User: What is the target, and where does the binder sit?

Advisor: It is a STAS/SEC14 domain-containing protein from Oceanicoccus, possibly just one domain of it. The binder, a nanobody, covers a helical stretch, the following loop and part of a strand.

User: Here are the starting sequences.

Target: MNMPCVPKWLGKIIHWNFKGEITTEQLIDTFAELYGDARFDDTRGQVRNYREIKGAFTVEDVRKIAAYDRAAAKTNPYMKVAVVTTGHETHSAFAALYDAELYDTNWEISLFTCEEEALAWVG

Nanobody: EVQLVESGGGLVQPGGSLRLSCAASGGSISTSTMGWFRQAPGKEREFVAAINVRYGVPAYADSVKGRFTISADNSKNTAYLQMNSLKPEDTAVYYCAKKGRGGVKDWGQGTLVTVSS

The predicted pose of the binder on its target:
């Protein structure tokens, strides 16, 4: 099985550096592993760096990812999620869709083009 | 503290249209995500639509896709919900919300929409 990313834990923050061609199913599997990890209940921030992925997600892909995160938000309601992209219009639009899809949760979503700023924001 | 005031609710026949407004004061909506929820009698409050105002990107509940349109006007500090092809099951009190720091929402008082022949 191709593991698209191994997360790095920085205290109560988890950091993802996604690279290359990654399918929606691979992303969901990666996040499902986090949600089953004992440390998830104490996680308060995530930095999800998509600057080096190839290809693009569809609207349906983003909705599917959001649905999994919406479920996670019921068990850990206080989370900051920084979405880091290249800033291209398409990437920003999909990140904004993800933010809007999670509107019915207490998770705070913010969009960045600079990883250092994202890490500072998540705290 | 942001204050949200909904308006535009009323009685309309099935197939009709209404436009709800959510005027914000005490803070700007320009970098916020604004949303609409509704609560029908005897039911829990449910999500209707949201818009990431900065990027103009909306999301909708499946039950309203293609019929409702959320928008925002930064110059008026107001979010809107255009509701077309209304059905009796759309009858509810509609609430506007602004997603704040930590994901906590500021809520309006609600505006009643009744769809009945």
């Amino acid at each position: 099985m191709n593991m698209p990313c191994v997360p790095k834990w920085l205290g109560k923050i988890i950091h993802w550096n996604f690279k290359g061609e990654i399918t929606t199913e691979q992303l969901i599997d990666t996040f499902a592993e986090l949600y089953g990890d004992a440390r998830f209940d104490d996680t308060r921030g995530q930095v999800r760096n998509y600057r080096e992925i190839k290809g693009a997600f569809t609207v349906e892909d983003v909705r599917k990812i959001a649905a999994y995160d919406r479920a996670a938000a019921k068990t850990n309601p206080y989370m900051k999620v920084a979405v880091v992209t290249t800033g291209h219009e398409t990437h920003s639009a999909f990140a904004a869709l993800y933010d809007a899809e999670l509107y019915d949760t207490n998770w705070e979503i913010s969009l960045f083009t600079c990883e250092e700023e994202a890490l500072a924001w998540v705290g | 503290e942001v204050q949200l005031v909904e308006s535009g609710g009323g009685l309309v026949q099935p197939g009709g249209s209404l436009r709800l407004s959510c005027a914000a004061s005490g803070g700007s909506i320009s970098t916020s995500t604004m949303g609409w929820f509704r609560q029908a009698p005897g039911k829990e409050r449910e999500f209707v639509a949201a818009i990431n105002v900065r990027y103009g990107v909306p999301a909708y509940a499946d039950s309203v896709k293609g019929r409702f349109t959320i928008s925002a006007d930064n110059s008026k500090n107001t979010a809107y919900l255009q509701m077309n092809s209304l059905k009796p099951e759309d009858t509810a009190v509609y609430y506007c919300a602004k997603k704040g720091r930590g994901g906590v929402k500021d809520w309006g008082q609600g505006t009643l929409v009744t769809v009945s022949s």

How do they meet?

Advisor: The nanobody's CDR2 lies along the target's helix, while CDR1, CDR3 and framework residues surround the target's Y103. Numbering is sequential along each chain, not an antibody scheme. All structures and binding changes here are computed, not measured. Each step mutates the nanobody and is compared with the parent, the best design so far.

User: If the binder carries N52S, A97G and G102W, does binding get stronger?

Advisor: No, it is predicted to weaken greatly. In the parent, N52 hydrogen-bonds to target D99, A97 touches target Y103, and G102's backbone bonds to target E108. The variant has no reliable pose, so its contacts are unknown.

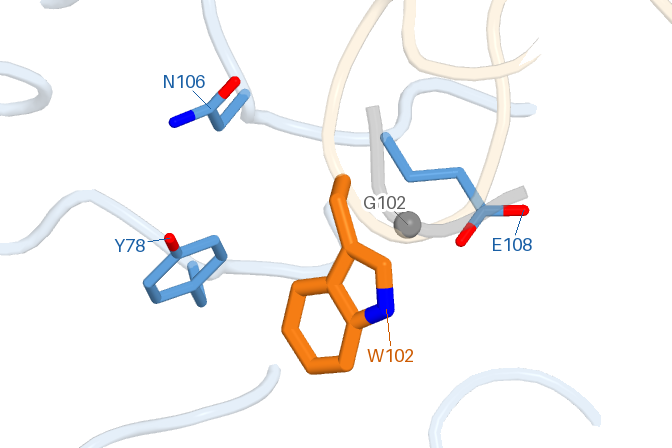
G102W near target Y78, N106 and E108, with the old side chain gray, the new one orange and target residues blue. In every panel, a dashed line is a polar contact in that particular model; the text counts only contacts that most of the models share.

User: Does a variant with Y55W, V57N and G103L lose grip?

Advisor: Yes, its predicted grip loosens sharply, leaving its placement uncertain. Binder Y55 and V57 normally cover the helix around target A96, while G103 only grazes the target. Polar asparagine may suit that largely nonpolar patch poorly, but no mutation is isolated.

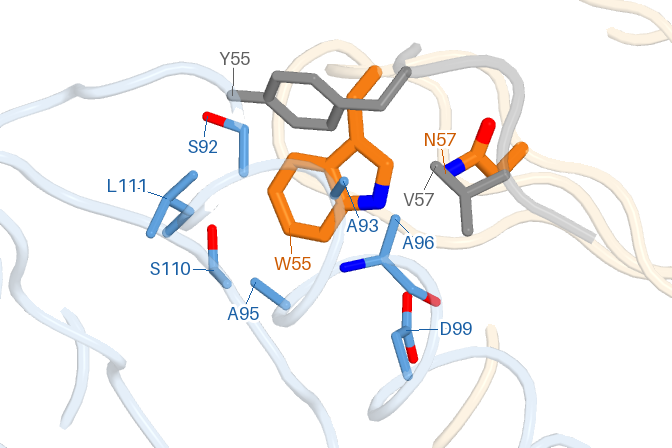
Y55W and V57N near target S92, A93, A96 and L111.

User: Weaker or stronger with T33A, A59F and G103K?

Advisor: Much weaker in the prediction, with no dependable pose. Alanine cannot make T33's side-chain hydrogen bond to target D99, and phenylalanine may be too big where A59 meets target A100 and E101.

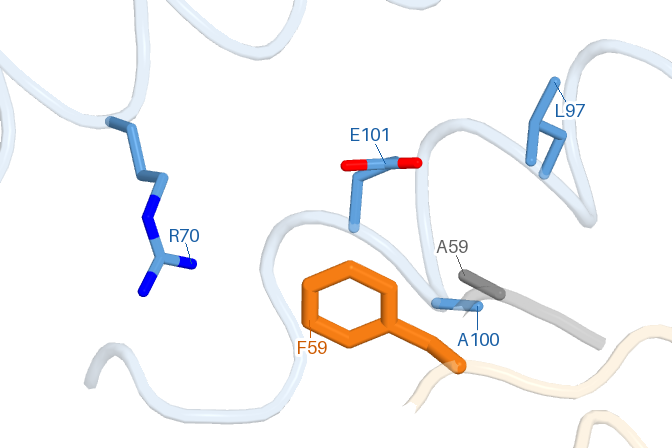
A59F near target L97, A100 and E101.

User: Would G35L, Y55I and K99L strengthen binding?

Advisor: No, predicted binding drops steeply and the pose is unresolved. Binder K99 hydrogen-bonds to the backbone of target L102 and W107, which leucine's side chain cannot do. Leucine at binder 35 could also crowd target Y103.

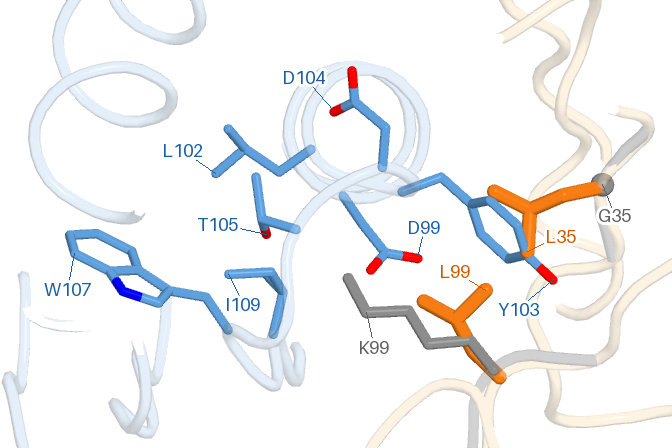
K99L and G35L, laid onto the parent's pose, near target L102, Y103 and W107.

User: Do T33G and P58A loosen the grip?

Advisor: No, the predicted grip tightens, and this becomes the parent. In CDR1, G33 keeps a backbone bond to target Y103 but gives up threonine's contact with that residue and its bond to target D99. Binder A58, like the proline, just brushes target L97. Binder Y55 gains target A93 and K99 reaches target T105's backbone, though other hydrogen bonds disappear. Glycine may give Y103 room, but either mutation could be responsible.

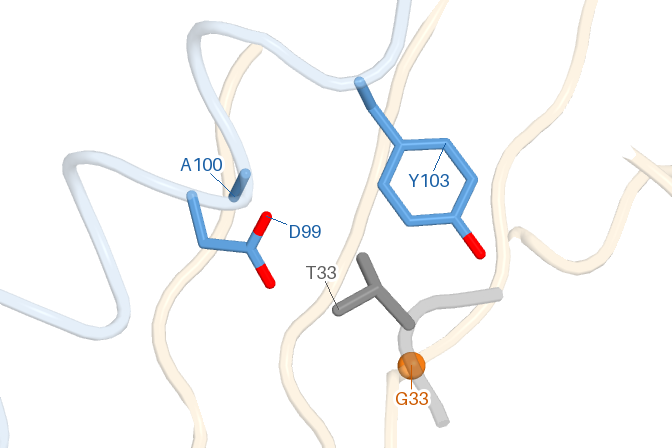
T33G near target D99, A100 and Y103.

User: Weaker or stronger with G33A, Y55F and G102W?

Advisor: Far weaker, as modelled, without a trustworthy pose. Binder Y55 loses its hydroxyl beside the helix, and both glycines, whose backbones bond to target Y103 and E108, gain side chains. The effects cannot be separated.

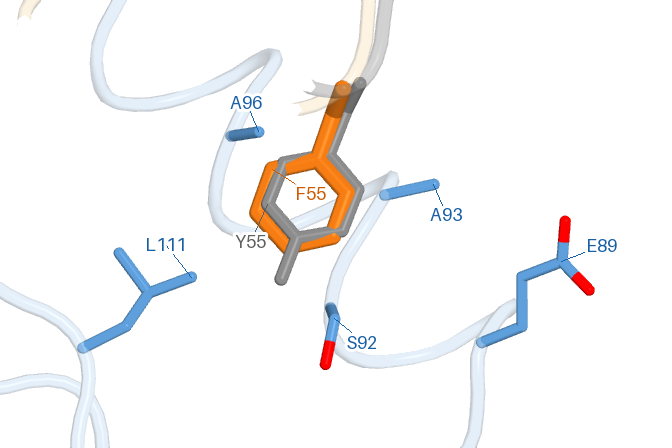
Y55F near target S92, A93 and A96.

User: Does A50G alone make binding stronger?

Advisor: No, it is expected to weaken greatly. Binder A50, at the base of CDR2, nestles against target A100 and Y103, and without its methyl group no convincing pose emerges. That methyl probably fills a small space, or glycine may loosen the binder's strand.

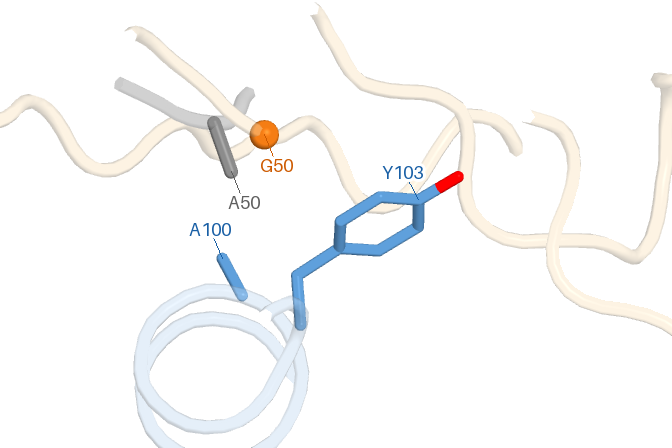
A50G beside target A100 and Y103.

User: Would V57F with A59W lose grip?

Advisor: Yes, heavily, in the prediction, and its position is unclear. Binder V57 rests against target A96 and L97, and A59 against target A100 and E101. Large rings may not fit this close to the helix.

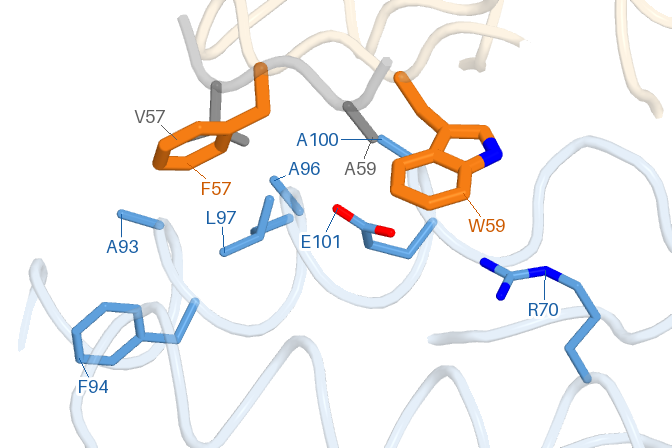
A59W and V57F near target A96, L97, A100 and E101.

User: Weaker or stronger with R101P?

Advisor: Stronger, by prediction, so it joins the parent. Both residues only skim target E108. Binder N52 regains its bond to target D99, while F37 and Y55 lose contact with target Y103 and A93 respectively. The contacts don't clearly explain the gain; proline may stiffen CDR3 in a useful shape.

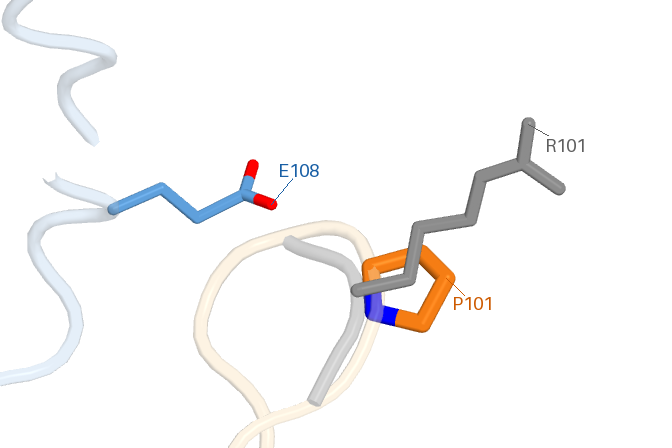
R101P near target E108.

User: If it carries G33T, P101S and V104A, does binding strengthen?

Advisor: No, computed binding is far weaker. Binder T33 again bonds to target D99 and touches target A100 and Y103, S101's backbone bonds to target S110, and position 104 still has no lasting contact. However, binder S32 and N52 lose their bonds to target Y103 and D99. Reversing earlier mutations may cost more than the new contacts repay.

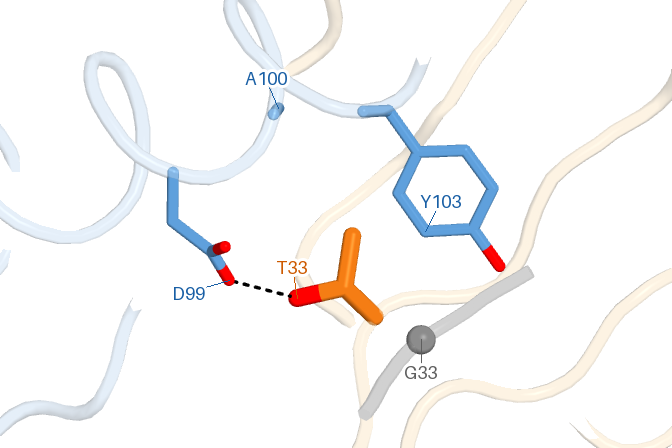
G33T near target D99, A100 and Y103.

User: Do A50P, G102L and V104S cost grip?

Advisor: Yes, the predicted loss is large, with no credible pose. Proline could distort the strand where binder A50 meets target Y103, and leucine could disturb G102's backbone bond to target E108.

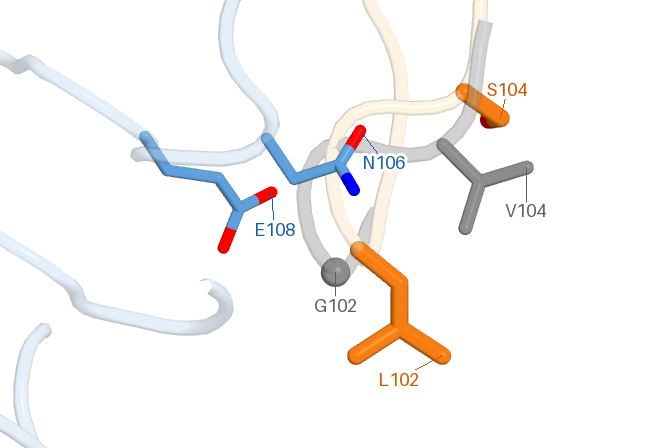
G102L and V104S near target N106 and E108.

User: Weaker or stronger with only V104T?

Advisor: Much weaker, according to the prediction. Neither side chain at this CDR3 position holds a steady target contact. Around target Y103, binder S32's backbone bond is lost, while G35, F37 and F47 gain contacts. These shifts don't explain so large a drop.

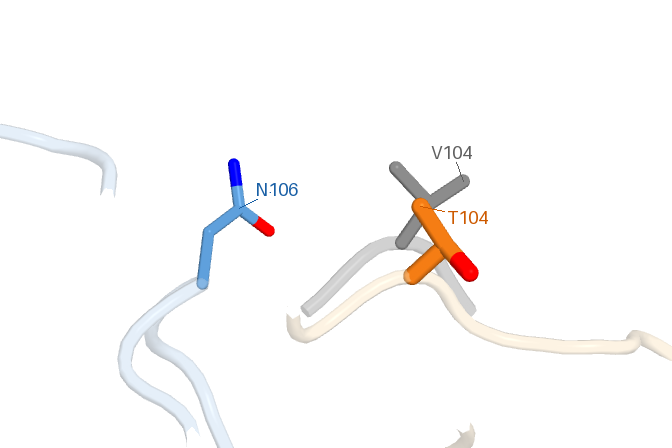
V104T near target N106.

User: Would A50Y, K98M and G103T bind more strongly?

Advisor: No, predicted binding falls sharply and no pose is well supported. Binder K98 and G103 make only glancing contacts, whereas A50 lies against target Y103. Tyrosine plausibly overfills that spot, though it isn't tested alone.

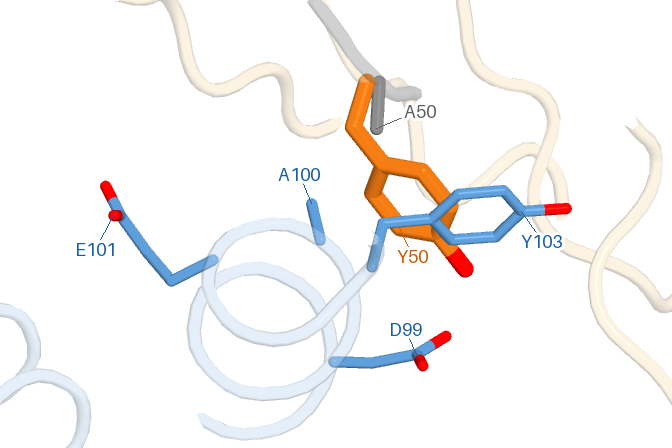
A50Y, laid onto the parent's pose, near target A100 and Y103.

User: Does K98L by itself lose grip?

Advisor: Yes, its modelled grip loosens. Leucine, like lysine, hardly reaches target Y103. Binder N52 loses its bond to target D99, and Y55 trades target L111 for A93. A like-charge approach between binder K65 and target R63 also disappears, evidently without compensating. The effect seems indirect.

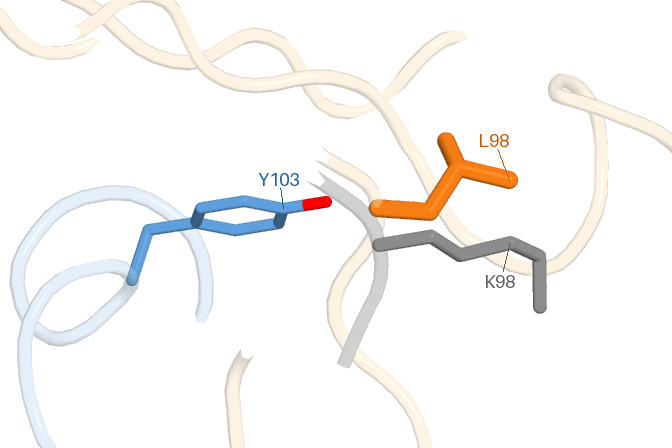
K98L near target Y103.

User: Weaker or stronger with S32R, G33N and V57F?

Advisor: Predicted to be far weaker, with the pose in doubt. Binder S32 and G33 both hold target Y103 through their backbones, and larger side chains may interfere. V57F again adds bulk against the helix.

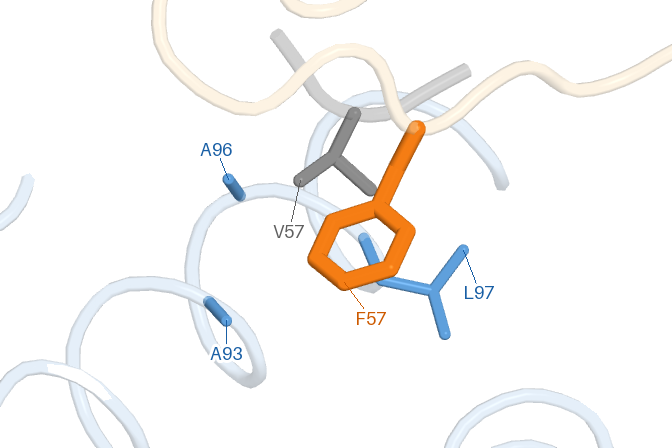
V57F near target A93, A96 and L97.

User: Do K98L, V104T and K105H together strengthen binding?

Advisor: Yes, predicted binding is stronger, making this the parent. Binder H105 keeps lysine's bond to target Y103's backbone, but drops its packing there and its bond to target T105. Binder L98 remains peripheral, T104 grazes target N106, and the backbones of M34 and G103 gain bonds to target Y103 and N106 respectively. K98L and V104T each hurt alone, so either histidine outweighs them or the combination reshapes CDR3.

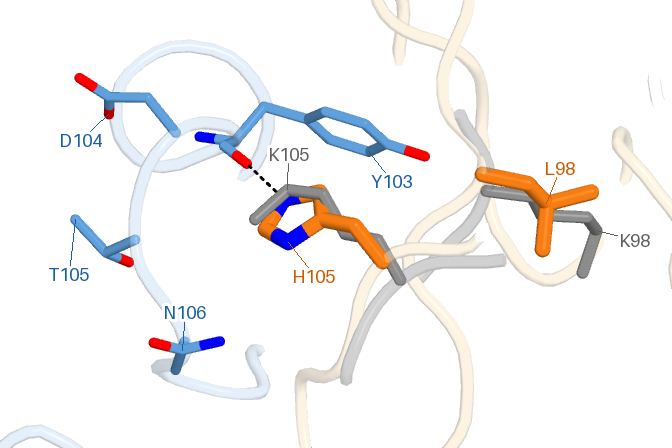
K105H and K98L near target Y103, T105 and N106.

User: Does G103R loosen the grip?

Advisor: Yes, the computed grip loosens. Arginine lies along target N106, W107 and E108 and bonds to W107's backbone. But glycine's backbone bond to target N106 is gone, as is binder G102's to target E108. Those bonds seem worth more than the added surface.

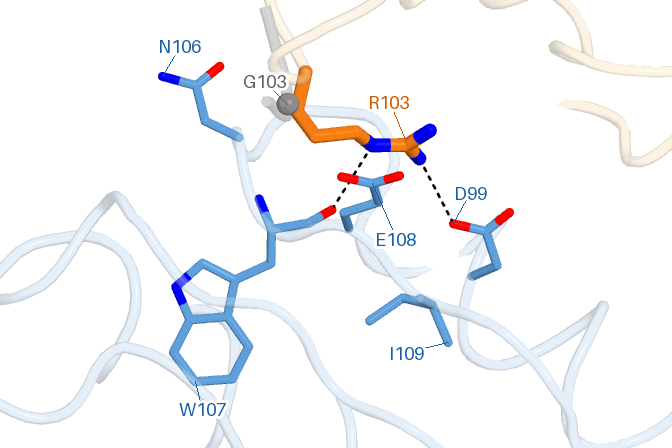
G103R near target N106, W107 and E108.

User: Weaker or stronger with G33S, A97R and G102A?

Advisor: Far weaker, as predicted. Binder S33 adds a bond to target D99, and R97 engages target Y103 more closely than alanine does. Yet A102 loses target E108, and the backbones of binder S32, M34 and K99 release target Y103. The new contacts may displace a better arrangement.

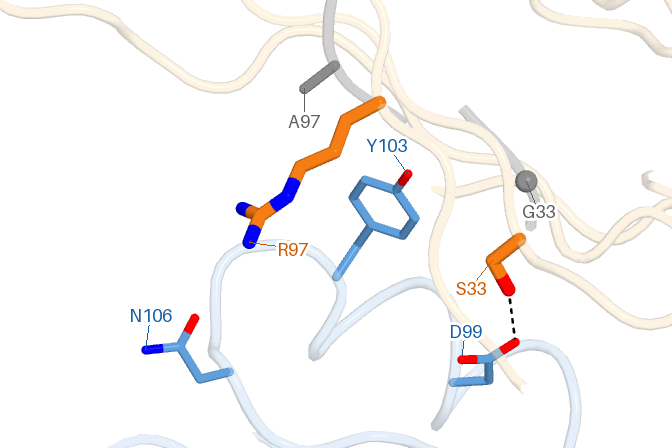
G33S and A97R near target D99, Y103 and N106.

User: Which design is best overall?

Advisor: The one carrying T33G, P58A, K98L, R101P, V104T and K105H. It is predicted to bind far better than the start, with a confidently modelled interface.

Its sequence: EVQLVESGGGLVQPGGSLRLSCAASGGSISTSGMGWFRQAPGKEREFVAAINVRYGVAAYADSVKGRFTISADNSKNTAYLQMNSLKPEDTAVYYCALKGPGGTHDWGQGTLVTVSS

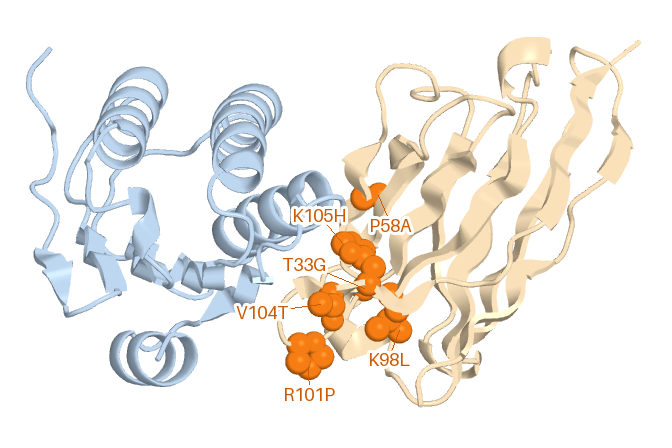
The final complex, with the target pale blue, the binder pale orange and side chains that differ from the start as orange spheres.

User: What does this target want from a binder?

Advisor: The predictions favor a close fit around target Y103, held by the backbone of binder residues 32 to 34, with glycine at 33 and alanine at 50. Binder K99 and H105 supply polar side chains for the target loop's backbone, and framework F37 and F47 flank target D104.

Along the helix, they favor binder N52 bonding to target D99, aromatic Y55, and compact, nonpolar V57 and A59. In CDR3, they favor proline at 101 and glycines at 102 and 103, whose backbones reach target E108 and N106. Many of these preferences rest on combined mutations, so they remain tentative.

The predictions argue against bulk at those small positions, removing A50's methyl, introducing K98L or V104T alone, and trading backbone hydrogen bonds for extra side-chain contact.